# Substitutions in an antibody Fv directed at a PTS EIIB subunit

The target was the PTS transporter subunit EIIB of *Pseudostreptobacillus hongkongensis*.

Target sequence: MAMFMSDEARALLIYEGIGKKENVDSLENCSTRIRVGVNNLDIINRNLLLEAGAKDIVIVGEDGVQIVMGNKTVPVMEELKKIMK

Starting Fv, numbered sequentially along each chain: VH: DVQLQESGPSLVKPSQTLSLTCSVTGDSVTSKKWSWIRKFPGNRLEYMGYVGLGGDAYYNPSLKSRISITRDTSKNQYYLDLNSVTTEDTATYYCANYRGDYWGQGTLVTVSA VL: DIVLTQSPATLSVTPGNSVSLSCRASQSVGTKLHWYQQKSHESPRLLIKAASTRMSGIPSRFSGSGSGTDFTLSINSVETEDFGMYFCQQSRVEPFTFGGGTKLEIK

A model of the two together, with the target as the first chain:
């Protein structure tokens, strides 16, 4: 079943799934991935990231998470930046 | 590649405000947390604080009543203001990203009458 | 505040020999302990993050170990370019703190 989810709703799920602003020390993107530097990988909630539409979740080292969002990357990142204010 | 550069006065009088600028190139000032760290004579390092991703700041409690860390996203810079300085604030001041893998060259600030 | 105690304060070594630098935390920092090198008139350089992860471009003769409260930076076969100050820094609990440093000097 297809379900519409706004970019803002996706960004809220990502915000919760990466542990909110207190767990995040960098936030960047390329065209297809949101790249997050985190303080604690153990509190990453994969289920929330998948619910947000992540196609894949890649752990990089001990402090990096890449959220593969495809064509949703830029619009979701725009909303995520607003939440991170 | 990310580069950081401090700028500001090298001499400040007691009771004045010490104001420094860090210019960030190769990255956005909004993409990371950005820190100020100082090194006193005698090789003691002190973590002063940082500006967060949303522009809010964390301050070392030892400095909290005197310190302000802010940023300007249009200039891609962030700033240190340290009020009511004394000679005990004489130090080399560094800007760095939160994780500490990029540092500016450092700027010596002397507080002297 | 978490106090980081580095020992020894000064370590004299002949190039080619190996050394170990100690950093002890007043309470557990898990693996959130980082090692910096600072040479005269230079900015600090991050060598090892998270106790044991060597940064890109850092020679393999540098290694870090430990967790909790006891941490070690090892330099295997010290070279003349390695002389300078070494600081540990914890990032588990704000305010983040630095150790007092170990000066590595030629014997």
């Amino acid at each position: 079943m297809a379900m519409f989810m706004s970019d803002e709703a996706r960004a809220l799920l990502i915000y919760e799934g990466i542990g909110k602003k207190e767990n995040v020390d960098s936030l960047e993107n390329c065209s297809t991935r949101i790249r997050v530097g985190v303080n604690n990988l153990d509190i990453i909630n994969r289920n929330l990231l998948l619910e947000a539409g992540a196609k894949d979740i890649v752990i990089v080292g001990e402090d990096g998470v890449q959220i593969v969002m495809g064509n949703k990357t830029v619009p979701v990142m725009e909303e995520l930046k607003k939440i991170m204010k | 590649d990310v580069q950081l550069q401090e700028s500001g006065p090298s001499l400040v009088k007691p009771s004045q405000t010490l104001s420094l600028t860090c210019s960030v190139t190769g990255d956005s000032v909004t993409s990371k947390k950005w820190s100020w760290i100082r090194k006193f004579p005698g090789n003691r390092l002190e973590y002063m604080g940082y500006v967060g991703l949303g522009g809010d700041a964390y301050y070392n409690p030892s400095l909290k009543s005197r310190i302000s860390i802010t940023r300007d996203t249009s200039k891609n810079q962030y700033y240190l203001d340290l009020n009511s300085v004394t000679t005990e604030d004489t130090a080399t001041y560094y800007c760095a990203n939160y994780r500490g893998d990029y540092w500016g060259q450092g700027t010596l600030v002397t507080v002297s009458a | 505040d978490i106090v980081l105690t580095q020992s020894p304060a000064t370590l004299s070594v002949t190039p080619g020999n190996s050394v170990s630098l100690s950093c002890r935390a007043s309470q557990s920092v898990g693996t959130k302990l980082h090692w910096y090198q600072q040479k005269s008139h230079e900015s600090p350089r991050l060598l090892i993050k998270a106790a044991s992860t060597r940064m890109s471009g850092i020679p393999s003769r540098f290694s870090g170990s430990g967790s909790g409260t006891d941490f070690t930076l090892s330099i295997n076969s010290v070279e003349t370019e390695d002389f300078g100050m070494y600081f540990c820094q914890q990032s588990r609990v704000e305010p983040f703190t630095f150790g007092g440093g170990t000066k590595l000097e030629i014997k």

All structures and effects on binding described here came from computational prediction, and none was measured in the laboratory.

## The heavy-chain loops along target residues 24 to 28

The first variant combined heavy-chain S31N, K32R and L53I. It improved predicted binding and became the reference. Heavy-chain Asn31 kept the serine's backbone hydrogen bond with target Leu27, added packing against Leu27 and Glu28, and hydrogen-bonded to target Lys81, as heavy-chain Thr30 now also did. Heavy-chain Arg32 preserved the salt bridge to target Glu28 but gave up contact with Ser26. In CDR-H2, Ile53 covered target Val24, Asp25 and Ser26, as leucine had, and also reached Met84. The added contacts with the target helix plausibly helped, although this variant could not separate the three substitutions.

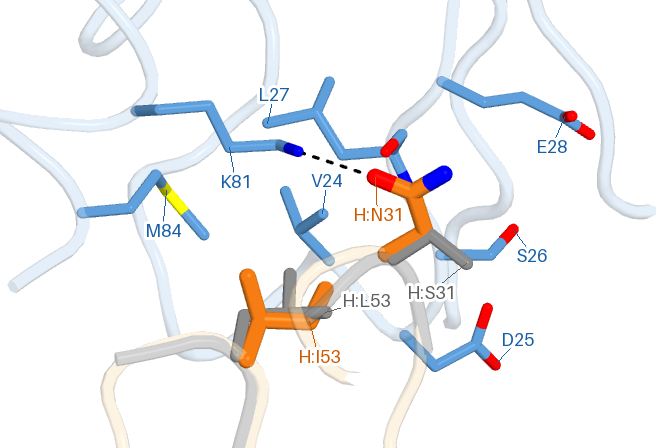
Heavy-chain L53I and S31N, with old side chains in gray, new ones in orange, and target Val24 to Glu28, Lys81 and Met84 in blue. Each close-up shows one of several predicted models, with close polar atoms joined by dashes; a bond that most other predictions lack is treated as absent in the text.

Heavy-chain Y98R, in CDR-H3, was examined next. Predicted binding was enhanced by it, and it was carried forward. Whereas tyrosine had rested against target Asp25, arginine only grazed Asp25 and Asn39. Heavy-chain Lys33 exchanged packing on target Asp25 for a hydrogen bond to the Lys21 backbone, and light-chain Lys32 lost its bond to the backbone of target Asn39. A positive charge may have suited the nearby aspartate, but the contacts did not clearly explain the gain.

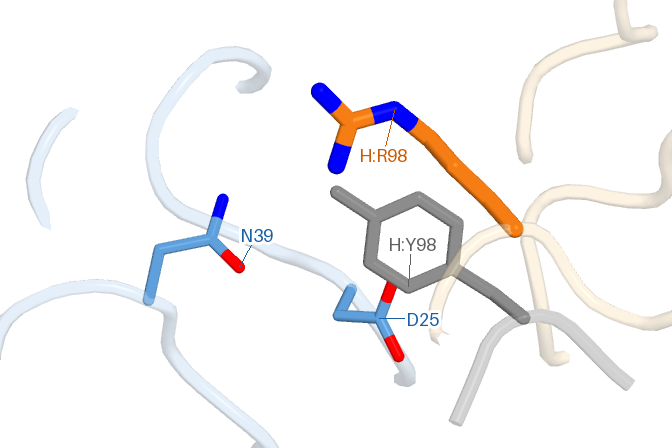
Heavy-chain Y98R beside target Asp25 and Asn39.

With heavy-chain K33H present, the binder's hold was predicted to tighten, and this variant became the reference. Lysine had hydrogen-bonded to the backbones of target Lys21, Val24 and Asp25; histidine kept only the Val24 bond and lay against Lys21. Heavy-chain Arg98 gained bonds to the backbones of target Lys21 and Val24. Meanwhile, heavy-chain Asp56 lost its salt bridge to target Lys21, and heavy-chain Arg99 lost a bond to target Val38 and packing against Asp63. With so mixed an exchange, the source of the benefit remained uncertain.

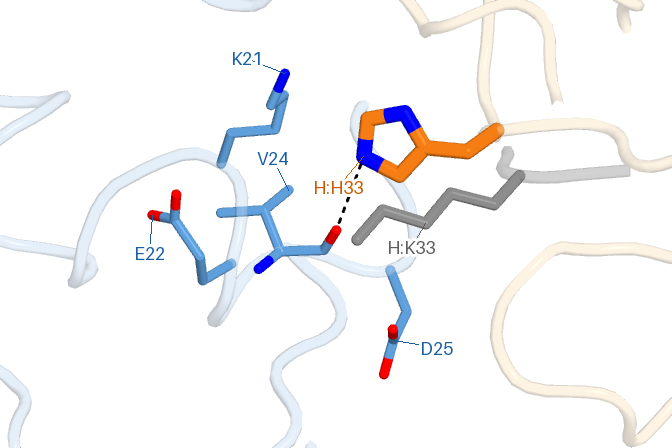
Heavy-chain K33H with target Lys21, Glu22, Val24 and Asp25.

The next substitution was heavy-chain R32S. It greatly weakened predicted binding and was not kept. In the reference, the arginine lay against target Ser26, whereas serine scarcely reached Asp25 or Ser26, and heavy-chain Arg99 lost its salt bridge to target Asp25. A long, basic side chain therefore seemed better suited to this acidic strand.

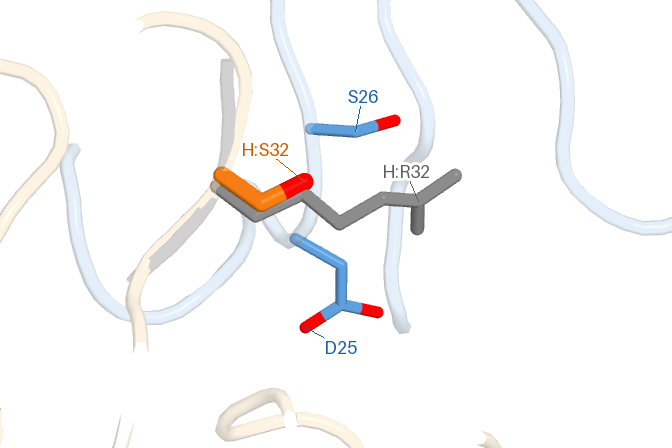
Heavy-chain R32S near target Asp25 and Ser26.

Heavy-chain W34R, G52S and R98Y were then examined together. Predicted binding was enhanced, and all three entered the reference. Neither tryptophan nor arginine at position 34 made steady contact, and Ser52 lost the glycine's marginal contact with target Lys85. The restored Tyr98 leaned on target Asp25, replacing the arginine's bonds to the target backbone.

Nearby, heavy-chain Arg32 regained its salt bridge to target Glu28, and heavy-chain His33 added packing and a backbone hydrogen bond with target Asp25. Heavy-chain Ile53 and Asp56 lost contact with target Leu27 and Lys85, respectively. CDR-H1 may have settled more closely along the strand, but no single substitution could be credited.

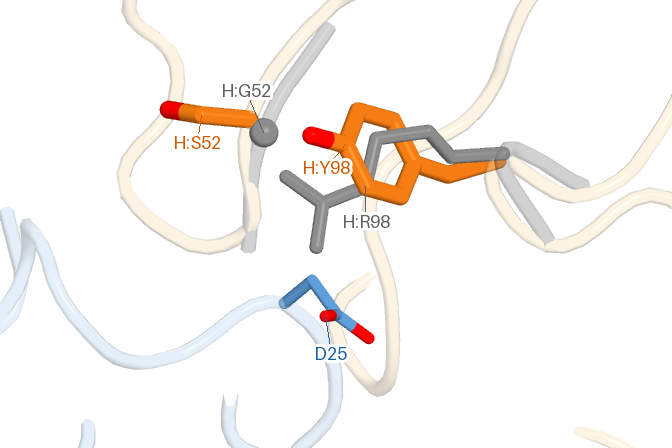
Heavy-chain R98Y and G52S with target Asp25, the old binder superimposed on the new pose.

When heavy-chain H33K was present, the modelled hold loosened, so histidine was retained. Lysine kept the packing and backbone pairing with target Asp25 but lacked the hydrogen bond to the Val24 backbone. That loss may have mattered here, yet it could not be the whole explanation, since histidine had earlier outperformed a lysine that did make this bond.

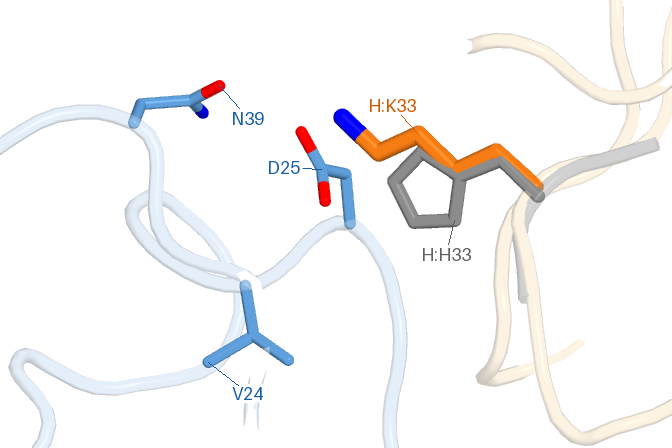
Heavy-chain H33K with target Val24, Asp25 and Asn39.

## CDR-L3 and the heavy-chain contact surface

Light-chain E94L, in CDR-L3, came next. It harmed predicted binding severely and was set aside. Neither glutamate nor leucine touched the target steadily, but the heavy-chain contacts shifted. His33 lost its backbone bond with target Asp25, Ile53 moved from target Val24 and Asp25 to Leu27, and Asp56 met target Lys85. Replacing the charge with a hydrophobic group apparently acted indirectly, perhaps by changing how the Fv sat.

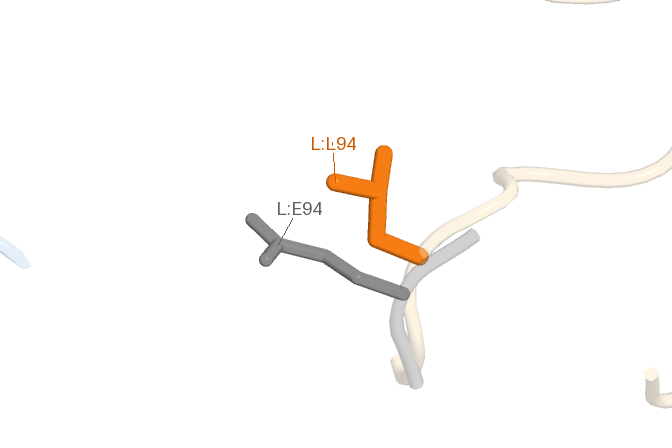
Light-chain E94L, with the old binder superimposed on the new pose and no target residue close enough to draw.

Heavy-chain H33K was also examined alongside light-chain V93N and E94L. Predicted binding was greatly diminished, and the reference stood. Neither light-chain position made steady contact before or after. Heavy-chain Lys33 lost the bond to target Val24 but formed a salt bridge with Asp25, while heavy-chain Asp56 formed another with target Lys21. These ion pairs evidently did not offset a combination that included two individually unfavorable substitutions.

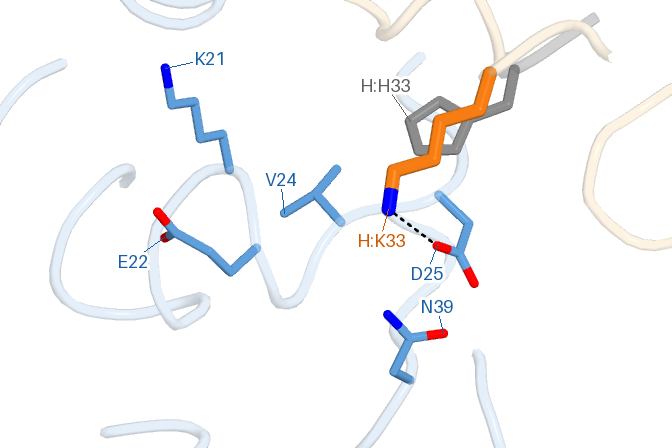
Heavy-chain H33K among target Lys21, Glu22, Val24, Asp25 and Asn39.

With heavy-chain H33K and I53L and light-chain V93S in place, the hold was predicted to loosen sharply, and none was adopted. In the heavy chain, Lys33 again lacked the bond to target Val24, Leu53 no longer reached target Met84, and Thr30 and Asn31 both released target Lys81. Light-chain position 93 still made no steady contact. Weaker attachment to the helix may have compounded the cost of removing the histidine.

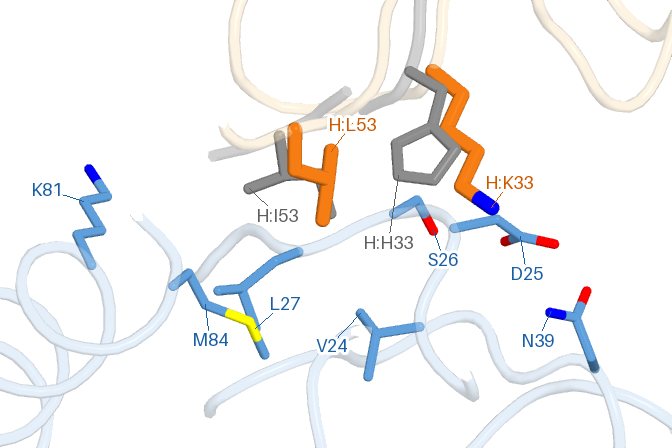
Heavy-chain I53L and H33K with target Val24 to Leu27, Asn39, Lys81 and Met84.

## The sites around target Asp63 and Lys81

The following variant carried heavy-chain R99Q alone. It greatly impaired predicted binding and was rejected. In the reference, this CDR-H3 arginine formed salt bridges with target Asp25 and Asp63, packed against Gly37 and Asp63, and hydrogen-bonded to the backbones of Val38 and Asp63. The variant could not be placed reliably on the target. Shorter and neutral, glutamine presumably could not replace a guanidinium group that engaged two carboxylates.

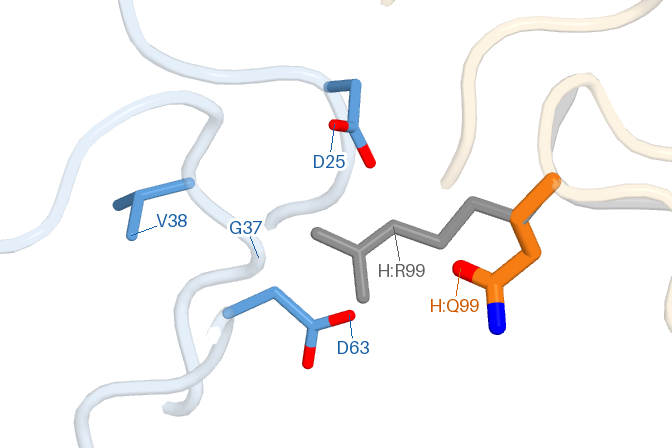
Heavy-chain R99Q, overlaid on the earlier design's pose, with target Asp25, Gly37, Val38 and Asp63.

Heavy-chain T30Y, N31S and G54E were examined as a group. Computed binding was much diminished, leaving the reference unchanged. The substitutions replaced both hydrogen-bonding partners of target Lys81, as well as a glycine that skimmed target Met84 and Lys85. The bulkier tyrosine and glutamate might have crowded the helix, but no dependable pose emerged from which to judge.

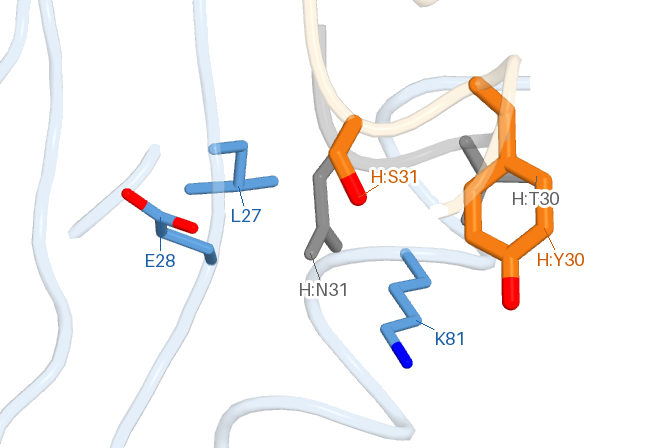
Heavy-chain N31S and T30Y with target Leu27, Glu28 and Lys81.

When heavy-chain N31S was the only change, the predicted hold loosened, and asparagine stayed. Serine preserved the backbone pairing with target Leu27 but lost the packing on Leu27 and Glu28 and the bond to Lys81. Heavy-chain Thr30 also lost a bond to that lysine. This reversal isolated a benefit of Asn31, whose longer amide side chain probably helped span the target's strand and helix.

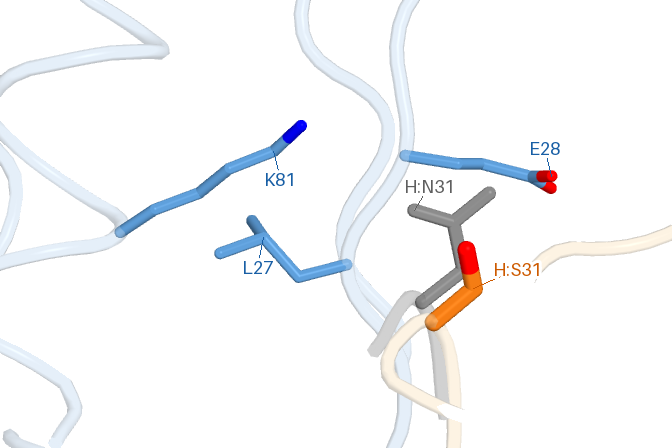
Heavy-chain N31S beside target Leu27, Glu28 and Lys81.

Another variant brought together heavy-chain N31V, R32K and G54S. It hurt predicted binding badly and was discarded. Val31 kept the backbone bond with target Leu27 and packing on Glu28, but its nonpolar side chain could not bond to Lys81. Lys32 reproduced the arginine's contacts, and Ser54 only brushed target Lys21, Met84 and Lys85. Heavy-chain Thr30 lost a bond to target Lys81, and heavy-chain Ile53 lost contact with target Asp25. The losses at Lys81 probably contributed, but did not explain why the decline exceeded that of N31S.

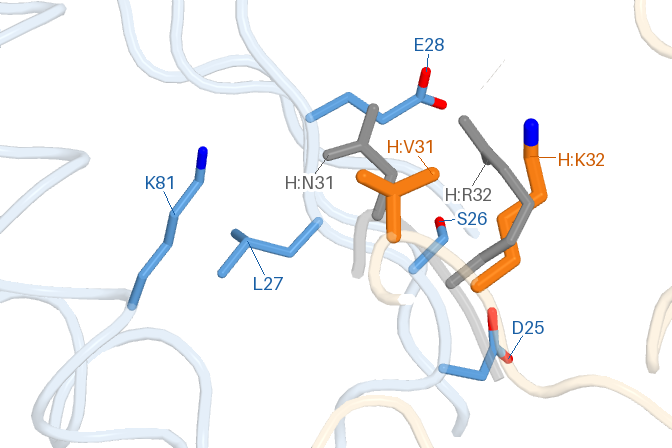
Heavy-chain N31V and R32K with target Asp25 to Glu28 and Lys81.

Heavy-chain R32K and G54S were next examined with heavy-chain R99K. Predicted binding was greatly reduced, and the reference was kept. No trustworthy pose was obtained, so the new contacts were unknown. Lysine retains a positive charge but lacks arginine's broad array of hydrogen-bond donors, which may have mattered between target Asp25 and Asp63. The accompanying substitutions prevented a firm attribution.

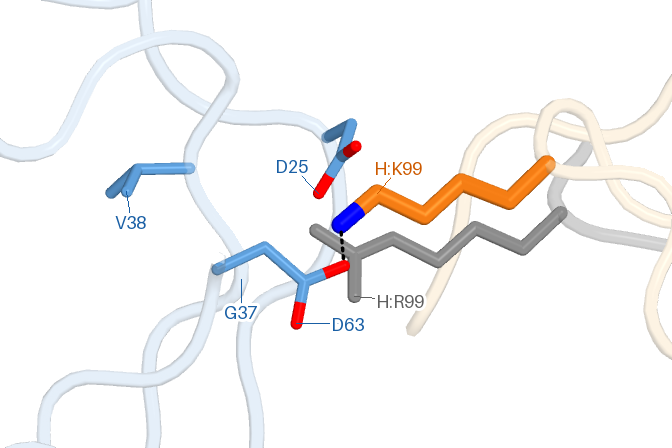
Heavy-chain R99K with target Asp25, Gly37, Val38 and Asp63.

With heavy-chain R99I present, the hold was expected to loosen drastically, and the substitution was not retained. Once more the complex could not be modelled with confidence. Isoleucine offered neither charge nor side-chain hydrogen bonds, a likely mismatch for the aspartates and backbone groups that arginine had engaged.

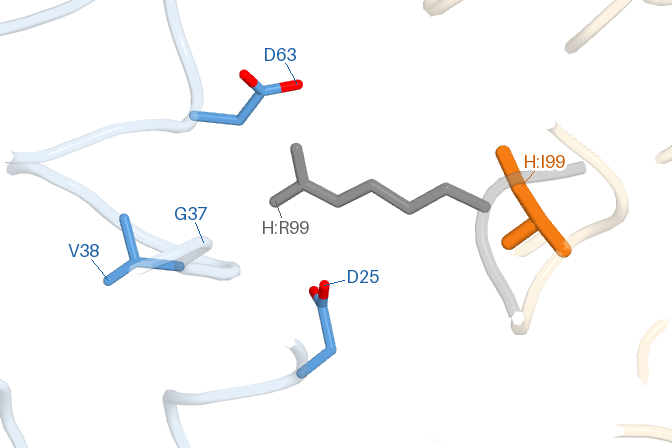
Heavy-chain R99I, overlaid on the earlier design's pose, with target Asp25, Gly37, Val38 and Asp63.

## The interface as a whole

The best design was the fifth variant, which differed from the start by heavy-chain S31N, K32R, K33H, W34R, G52S and L53I. Its predicted binding was far better than that of the starting Fv, and its interface was modelled with confidence.

Final sequence: VH: DVQLQESGPSLVKPSQTLSLTCSVTGDSVTNRHRSWIRKFPGNRLEYMGYVSIGGDAYYNPSLKSRISITRDTSKNQYYLDLNSVTTEDTATYYCANYRGDYWGQGTLVTVSA VL: DIVLTQSPATLSVTPGNSVSLSCRASQSVGTKLHWYQQKSHESPRLLIKAASTRMSGIPSRFSGSGSGTDFTLSINSVETEDFGMYFCQQSRVEPFTFGGGTKLEIK

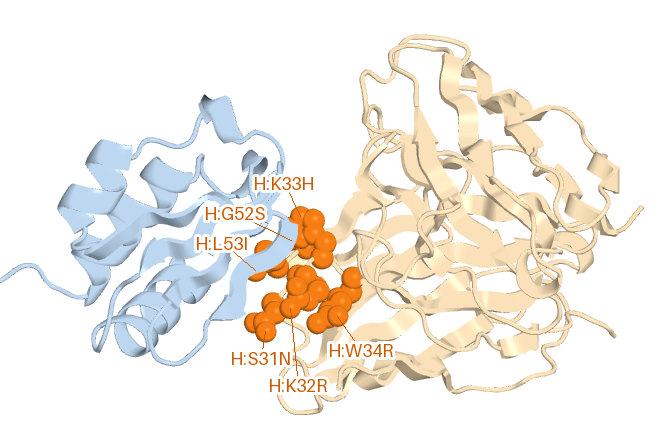
The final complex, with the target in pale blue, the binder in pale orange and side chains that differ from the start as orange spheres.

The predictions favored a binder that paired its CDR-H1 backbone with target Asp25 and Leu27 and met the surrounding acidic residues with basic side chains. In the heavy chain, single substitutions supported arginine at 99 between target Asp25 and Asp63, a long basic residue at 32 near target Ser26 and Glu28, histidine at 33 beside target Val24, and asparagine at 31, which shared target Lys81 with Thr30. Hydrophobic Ile53 was supported only in combination, and the choice between tyrosine and arginine at 98 remained unresolved. Light-chain Lys32 and Lys49 contacted target Asn39 and Asp63, respectively, but were never varied.

The predictions disfavored replacing heavy-chain Arg99, shortening heavy-chain Arg32 to serine, returning lysine to heavy-chain position 33, and giving up the bonds to target Lys81. They also disfavored leucine in place of light-chain Glu94, even though that position made no steady contact with the target.